# A nanobody against a DUF4258 domain-containing protein

The nanobody covers a patch of strands and loops, rich in aliphatic and aromatic side chains and edged by a short helix, on a DUF4258 domain-containing protein from Propionibacteriales. All structures and binding effects here are inferred by computation, not observed.

Target sequence: MGPAIYLGLVIADPSVVAKLHEKHTITLEQVREAIQWPAKARTAEETHPEHGWRVVAIGTAACGDTVLATLLPVPTWAGTAADTWVVLTARWVR

Starting nanobody: QVQLQESGGGLVQAGGSLRLSCAASGNIYSNDAMGWYRQAPGKEREFVAGITVFNITYYADSVKGRFTISRDNAKNTVYLQMNSLKPEDTAVYYCAVILIKSPNPYQKPAYWGQGTQVTVSS

Computed backbone of the complex, before any changes:
């Protein structure tokens, strides 16, 4: 069992937010409901052959449906809060 | 292996501008981060600016509003536009790559350039 992954703050670039809404019918708020602390998301690490290391998280939004998200930790540069993660992509799991 | 080459340093009067460039050679994943650090004589090396996926940027408080980091993904090149320069900005500026390989948010740069001198005269 590797070190625990703590999704303290989940952020997303505006272009990702738009794509999530338009392509996957999911909002950043729903992603946060499912995977951002205090939600109890399940997580795994993986390495994409082109993009590199990332985390996959799965959790349940307030509506009861399951979200799968991929995330990257944000380094703590210049006072960025520890345990901040940026969403790469997310979708509903059926 | 990654090699980094800075350019664009020099002497400039206070209030002036400089643009630093850093070309990276070697394999960098799209999820890895790049940044600029600086070290003035007698001081510890300090973070200046960083850029990660989707061109999300971060700045030290001392440079916010004056410096802009950007990246050309096609050329593996990162830039630092420095405006409204002050004598306190005088330092050797270093380009760096931070490999993202674990959940640890305190990862330090894995690769450094040789540095380029910036001198701001009063």
């Amino acid at each position: 069992m590797g070190p625990a992954i703590y999704l303290g703050l989940v952020i997303a670039d505006p272009s990702v937010v738009a794509k999530l809404h338009e392509k996957h019918t999911i909002t950043l708020e729903q992603v946060r409901e499912a995977i951002q602390w205090p939600a109890k998301a399940r997580t795994a690490e993986e390495t994409h052959p082109e993009h590199g290391w990332r985390v996959v998280a799965i959790g349940t939004a307030a509506c009861g449906d399951t979200v799968l998200a991929t995330l990257l930790p944000v380094p703590t540069w210049a006072g960025t809060a520890a345990d901040t993660w940026v969403v790469l992509t997310a979708r509903w799991v059926r | 292996q990654v090699q980094l080459q800075e350019s664009g340093g020099g002497l400039v009067q206070a209030g002036g501008s400089l643009r630093l460039s850093c070309a990276a050679s070697g394999n960098i994943y799209s999820n890895d981060a790049m940044g600029w650090y600086r070290q003035a004589p007698g001081k510890e090396r300090e973070f200046v600016a960083g850029i990660t996926v989707f061109n999300i940027t971060y700045y030290a408080d001392s440079v916010k509003g004056r410096f802009t980091i950007s990246r050309d993904n096609a050329k593996n090149t990162v830039y630092l536009q420095m405006n409204s320069l002050k004598p306190e900005d005088t330092a050797v500026y270093y380009c760096a790559v931070i490999l993202i390989k674990s959940p640890n948010p305190y990862q330090k740069p894995a690769y450094w350039g040789q540095g380029t001198q910036v001198t701001v005269s009063s």

Numbering is sequential along each chain, not by an antibody scheme. Each candidate adds binder mutations to the parent, the best design so far.

## The CDR1 and CDR2 face

Let's talk about Y29W+G50F+V53W. Binder Tyr29 rests on target Glu50, His51 and Gly52, binder Gly50 grazes target Trp77, and binder Val53 meets target Leu72 and Leu88. The set is predicted to hurt binding severely. No reliable pose emerges, perhaps because three enlarged residues crowd the interface.

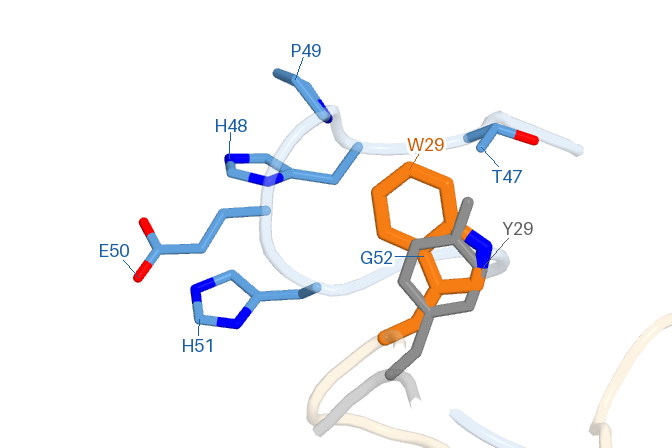
Y29W beside target Glu50, His51 and Gly52, with the old side chain gray, the new one orange and target residues blue. Dashes in these pictures mark polar contacts in a single prediction; the text counts only contacts that most of the models share.

G50F+P103Y changes the same glycine and CDR3's Pro103, which lies against target Ile5, Glu45, Trp53 and Trp85. If it is introduced, the predicted verdict is impairment. The complex is again uncertain, and a ring may not fit where glycine sat.

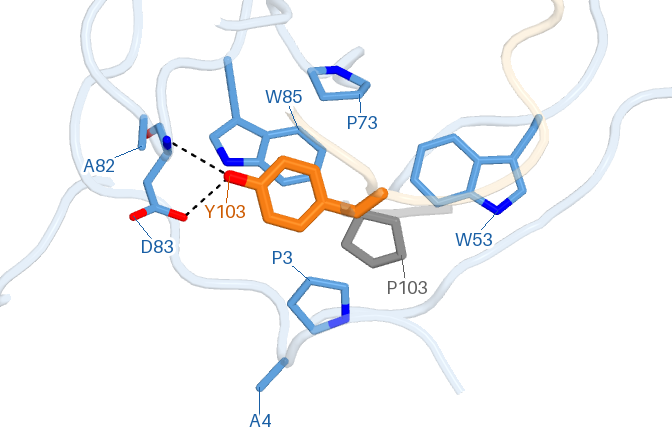
P103Y near target Trp53 and Trp85.

In N31F+I56N, the original Asn31 hydrogen-bonds to target His51 and Trp53 and touches Leu72, while binder Ile56 brushes target Asp13 and Val86. Relative to the parent, the pair seems to strongly disfavor the modelled complex. No placement is dependable. Phenylalanine cannot make asparagine's side-chain hydrogen bonds, and its bulk may also interfere.

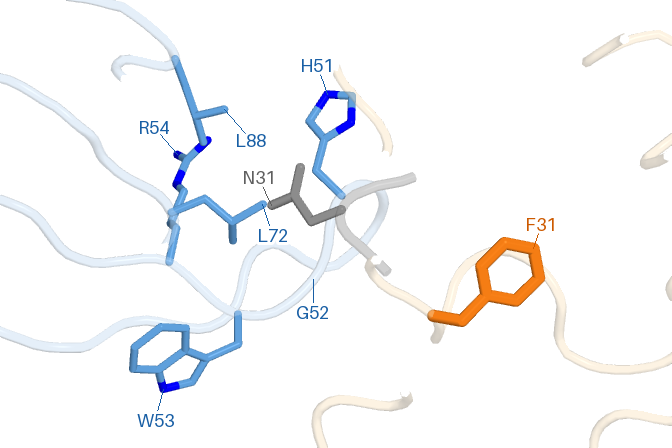
N31F, laid onto the parent's pose, near target His51, Trp53 and Leu72.

Next is F54Y+Y58W+S102V. Binder Phe54 covers target Asp13, Val16 and Leu88, binder Tyr58 covers target Val74, Trp77 and Thr80, and binder Ser102 skims target Trp53 and Pro73. The set is expected to hurt binding. With the pose unresolved, poor fit of the enlarged aromatics is only a guess.

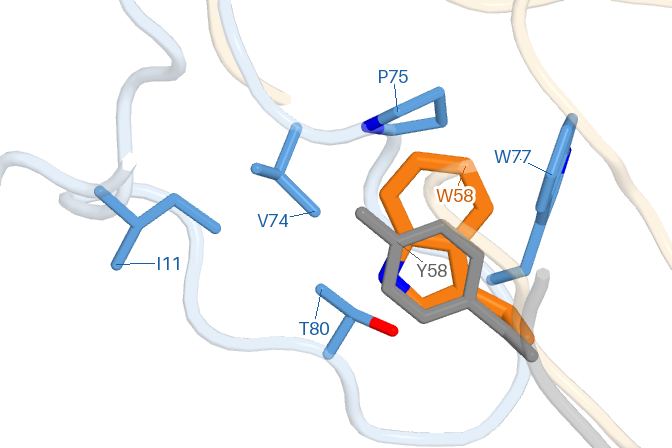
Y58W near target Val74, Trp77 and Thr80.

## Around the target's tryptophans

I51W+S102Y replaces two marginal contacts, binder Ile51 by target Trp77 and binder Ser102 by target Trp53 and Pro73. If it is introduced, the computed verdict is essentially no change. The new tryptophan stays peripheral, while Tyr102 reaches target Ile5, Trp53 and Trp85 and hydrogen-bonds to Asp83. Binder Pro103 loses target Ile5 and Trp53, so the gains may merely replace existing contacts.

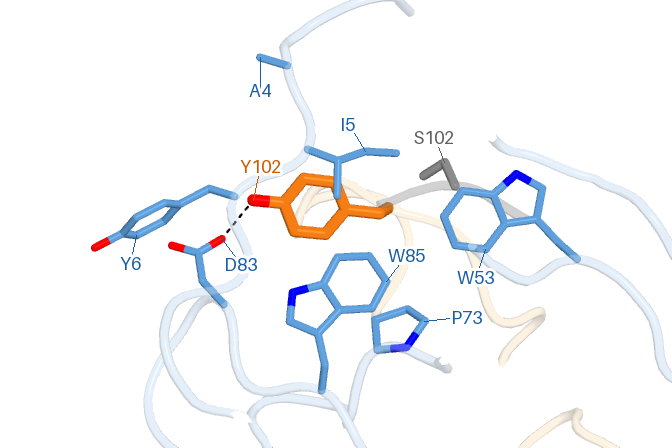
S102Y among target Ile5, Trp53, Asp83 and Trp85.

A33K+Y106R alters binder Ala33, against target Trp77, and binder Tyr106, against target Thr76. Relative to the parent, it seems to sharply disfavor the predicted complex. No credible pose results. A long, charged lysine plausibly suits the close nonpolar contact at position 33 poorly.

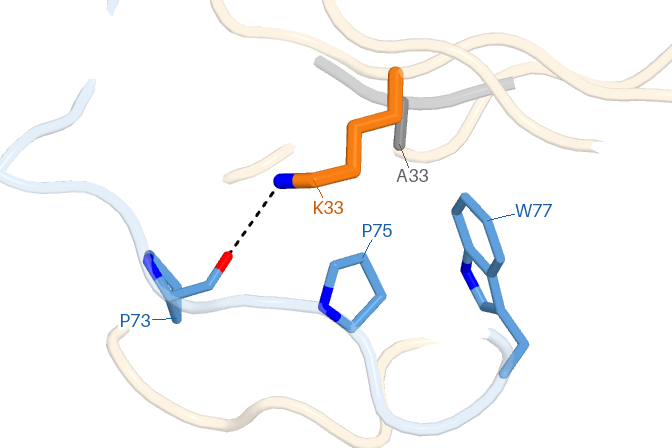
A33K near target Pro73, Pro75 and Trp77.

Consider N31D+T52N+Y58F. Binder Asn31 bonds to the backbone of target His51 and Trp53, binder Thr52 grazes target Leu72, and binder Tyr58 lies on target Val74, Trp77 and Thr80. These modest substitutions are predicted to hurt binding greatly. The pose is unsettled and the cause unclear, though aspartate, unlike asparagine, cannot donate a side-chain hydrogen bond to a carbonyl.

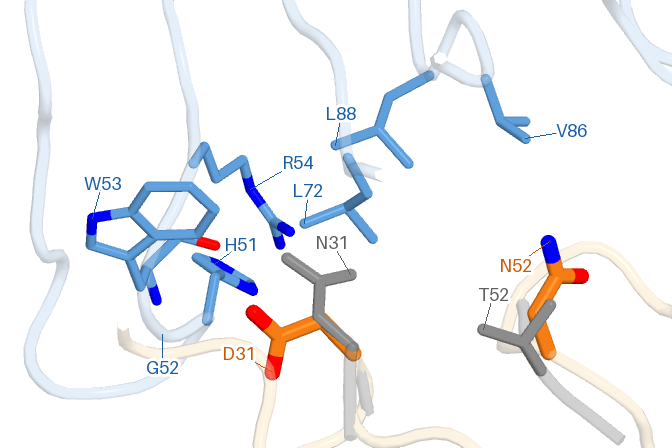
N31D and T52N near target His51, Trp53 and Leu72.

I56L+Y58R+I100A changes Ile56, just reaching target Asp13 and Val86, the same Tyr58, and CDR3's Ile100, seated on target Trp53, Leu72 and Pro73. If it is introduced, the modelled verdict is impairment. The pose shifts and Leu56 finds target Val74, but Arg58 keeps only target Trp77 and Ala100 makes little contact. Lost hydrophobic coverage is a likely cost.

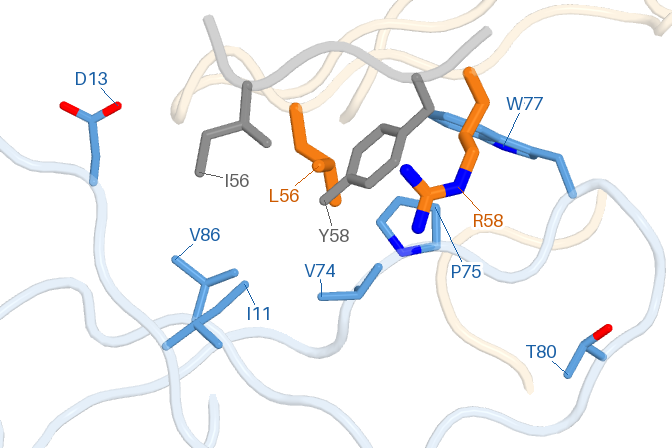
Y58R and I56L near target Val74, Trp77, Thr80 and Val86.

N31Y+I100V revisits binder Asn31, bonded to target His51 and Trp53, and binder Ile100, on target Trp53, Leu72 and Pro73. Relative to the parent, it seems to heavily disfavor the computed complex. No trustworthy pose remains. Tyrosine may be too large for its site, or valine too short.

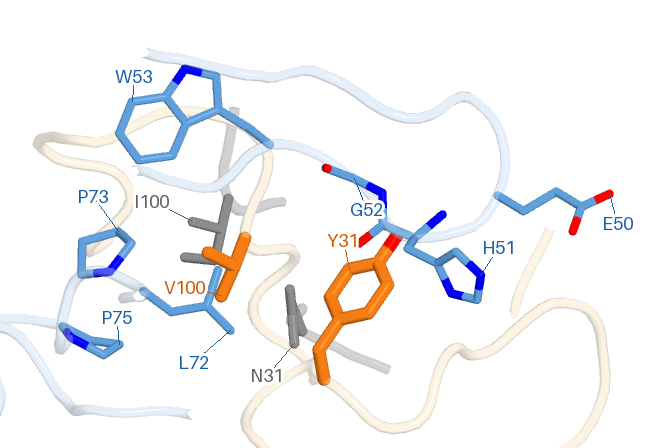
N31Y and I100V near target His51, Trp53, Leu72 and Pro73.

## CDR3 and its neighbors

Take I98Y+S102V+P105Q. Binder Ile98 contacts target Trp77, binder Ser102 skims target Trp53 and Pro73, and binder Pro105 makes backbone hydrogen bonds with target Thr76. The set is predicted to hurt binding badly. Without a firm pose, one can only suspect that crowding or the loss of proline's rigidity disturbs CDR3.

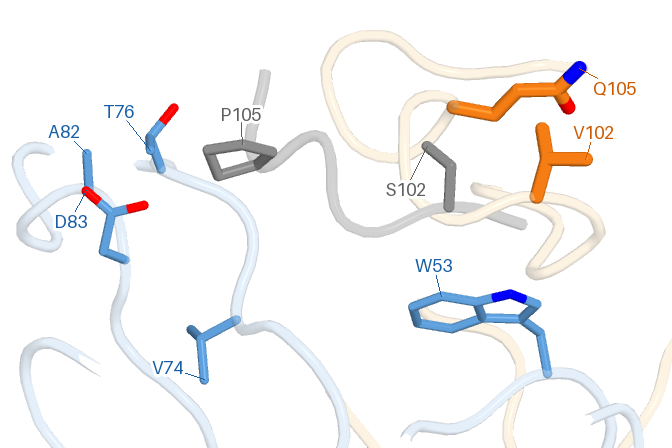
P105Q and S102V, laid onto the parent's pose, near target Trp53 and Thr76.

K101S+Y106S shortens binder Lys101, which hardly reaches target Trp53, and binder Tyr106, which leans on target Thr76. If it is introduced, the predicted verdict is improvement, and this candidate becomes the parent. Ser101 bonds to target Trp53's backbone through both main chain and side chain, while Ser106 makes no lasting contact. Framework Tyr37 gains a hydrogen bond to target Trp77, although CDR1 loses bonds to target His51. Smaller residues may let CDR3 settle against the target's strand.

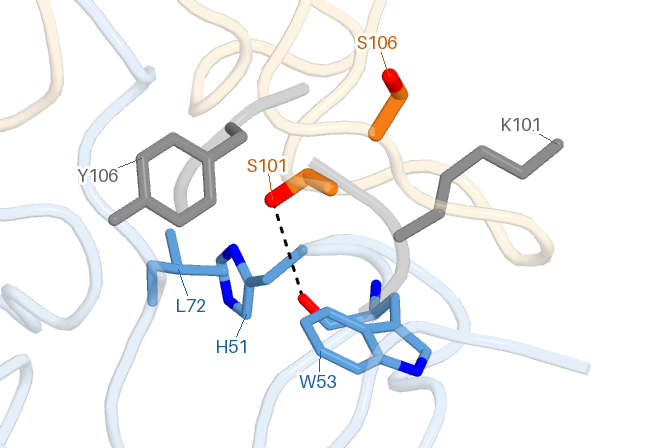
K101S and Y106S, with the parent laid onto the new pose, near target His51, Trp53 and Leu72.

For T52I+Q107E, binder Thr52 now touches target Trp77, and binder Gln107 runs along target Pro73 to Thr76, bonding to Val74 and Thr76. Relative to the parent, the pair seems to favor the modelled complex, and both mutations are carried forward. Ile52 spans target Val74 and Trp77, while Glu107 retains only a hydrogen bond to target Thr76. Better nonpolar packing could explain the gain, but neither mutation is tested alone.

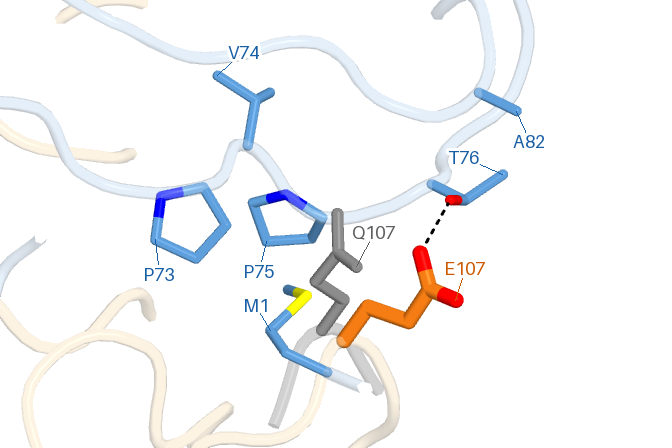
Q107E beside target Pro73, Val74, Pro75 and Thr76.

Now for S102A+P103G, at two binder residues that only brush target Trp53 in this parent. It is expected to hurt binding. Ala102 packs against that tryptophan and Gly103 loses touch, while binder Ile100 leaves target Leu72 and binder Val53 trades target Val86 for Leu72. These mixed changes offer no clear explanation.

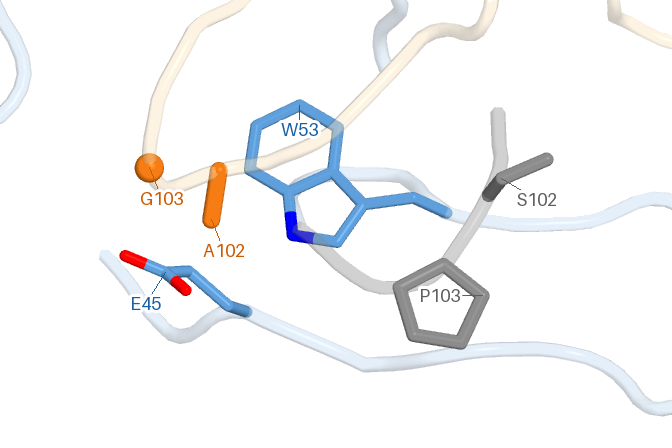
S102A and P103G, with the parent laid onto the new pose, near target Glu45 and Trp53.

A33M+S101T enlarges binder Ala33, on target Trp77, and binder Ser101, bonded to the backbone of target His51 and Trp53. If it is introduced, the computed verdict is severe impairment. Met33 still meets target Trp77, but Thr101 keeps only a main-chain bond to target Trp53. Binder Tyr37 loses its bond to target Trp77 and binder Ile52 leaves target Val74, suggesting that extra bulk unseats the surrounding contacts.

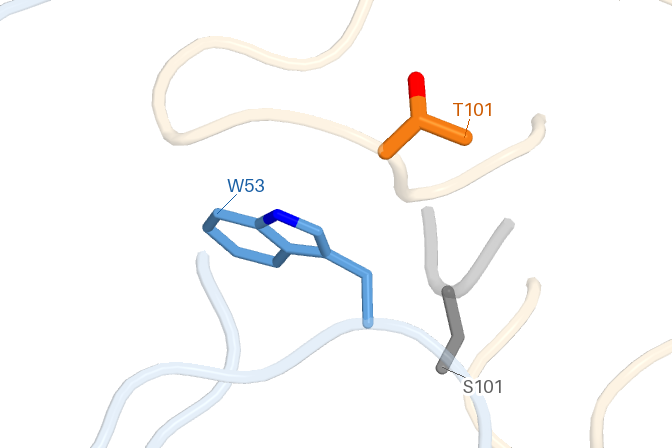
S101T, with the parent laid onto the new pose, beside target Trp53.

## The flanking loops

Y29S+P103G+K108P involves binder Tyr29, on target His51 and Gly52, binder Pro103, grazing target Trp53, and binder Lys108, with no persistent contact. Relative to the parent, it seems to favor the predicted complex, and all three mutations are kept. The new residues hardly touch the target, and Ser101 loses its side-chain bonds. However, binder Val53, Ile100 and Pro105 gain packing on target Leu72, Trp53 and Pro73, respectively. The benefit is probably indirect, through loop shape, and P103G's presence in an earlier losing candidate argues against crediting it alone.

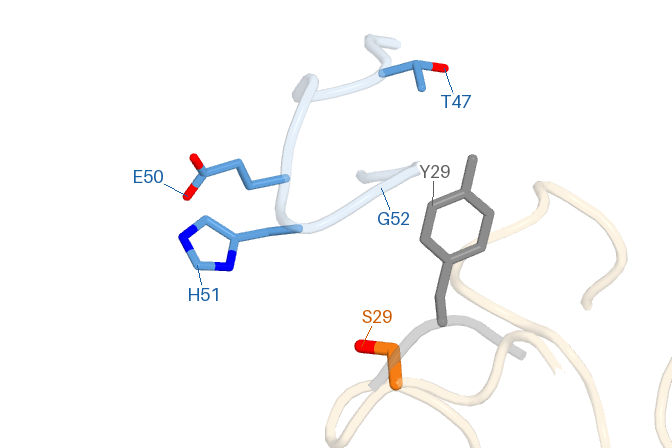
Y29S near target Glu50, His51 and Gly52.

Let's turn to I56V+E107H. Binder Ile56 lightly contacts target Asp13 and Val86, while binder Glu107 now lies on target Pro75 and Thr76, bonding to the latter's backbone and side chain. The pair is predicted to hurt binding greatly. Val56 only skims target Asp13, His107 only skims target Trp77, and binder Val53 and Ile100 shed some packing. Losing the bonds to target Thr76 probably contributes.

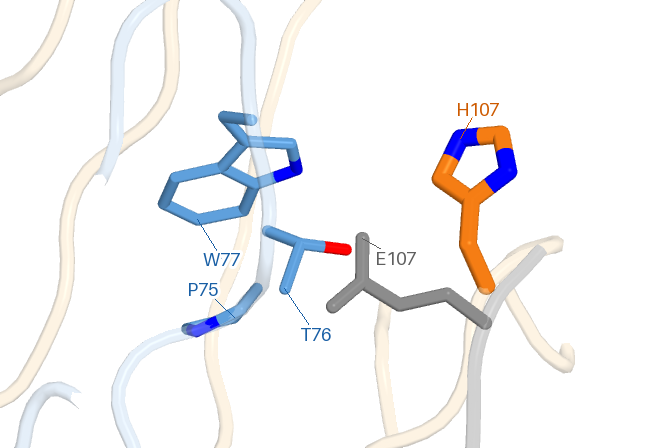
E107H near target Pro75, Thr76 and Trp77.

Y58V+E107N shortens binder Tyr58, across target Val74, Trp77 and Thr80, and the same Glu107. If it is introduced, the modelled verdict is impairment. Val58 retains only target Trp77, and Asn107 only a bond to target Thr76's backbone. Both seem too short to cover this loop as before.

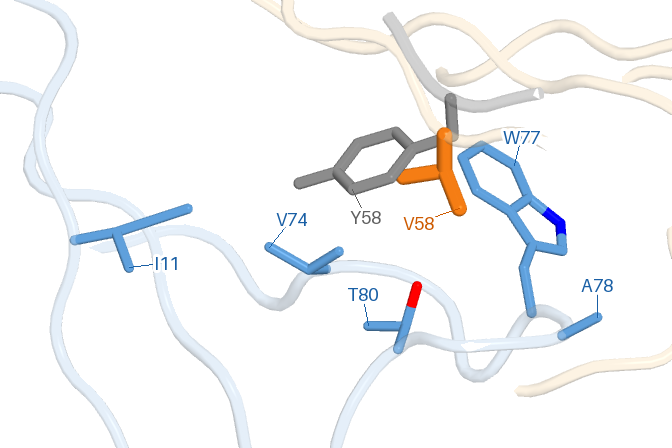
Y58V near target Val74, Trp77 and Thr80.

S29N+N31S changes binder Ser29, at the fringe of target His51, and binder Asn31, which bonds to that histidine's backbone and touches target Leu72. Relative to the parent, it seems to leave predicted complex formation about unchanged, and the parent stays. Both new residues make only glancing contact, while binder Pro105 picks up target Trp53. Asn31's hydrogen bond therefore looks dispensable here, at least with a small, neutral replacement.

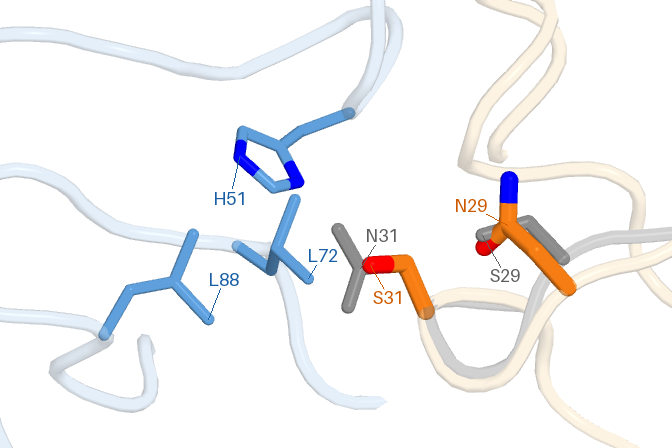
N31S and S29N near target His51 and Leu72.

## What the target wants

The best design carries Y29S+T52I+K101S+P103G+Y106S+Q107E+K108P. Its modelled interface is confident, and it is predicted to bind far better than the start.

Final nanobody: QVQLQESGGGLVQAGGSLRLSCAASGNISSNDAMGWYRQAPGKEREFVAGIIVFNITYYADSVKGRFTISRDNAKNTVYLQMNSLKPEDTAVYYCAVILISSGNPSEPPAYWGQGTQVTVSS

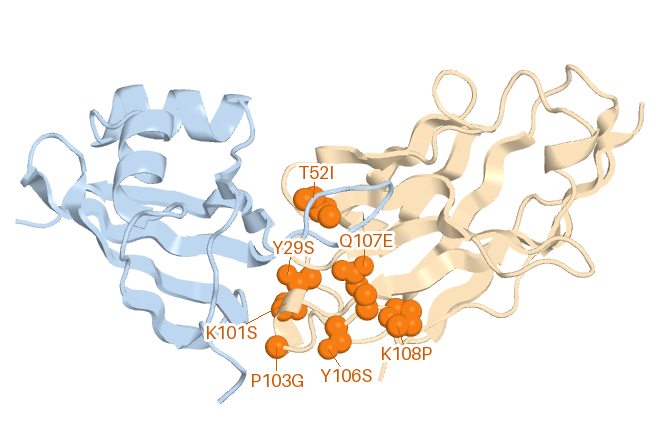
The final complex, with the target pale blue, the binder pale orange and side chains that differ from the start as orange spheres.

The predictions favor nonpolar coverage of the target's Leu72 to Trp77 stretch. Binder Ala33, Phe47, Ile52 and Tyr58 surround target Trp77, with a hydrogen bond from binder Tyr37. Aliphatic Ile98 and Ile100 cover target Pro75 and the Trp53, Leu72 and Pro73 patch, while binder Val53 and Phe54 share target Leu88.

At the polar contacts, the models favor a small serine at binder position 101, pairing backbones with target Trp53, and a glutamate at 107 that reaches target Thr76. Binder position 31 appears to suit a small, neutral polar residue, and positions 29 and 106 need no aromatic ring.

Because mutations always come in groups, the warnings are tentative. The predictions argue against bulk at binder positions 31, 33 and 50, replacing Tyr58, shortening Ile100, and giving up Glu107's hydrogen bonds to the target.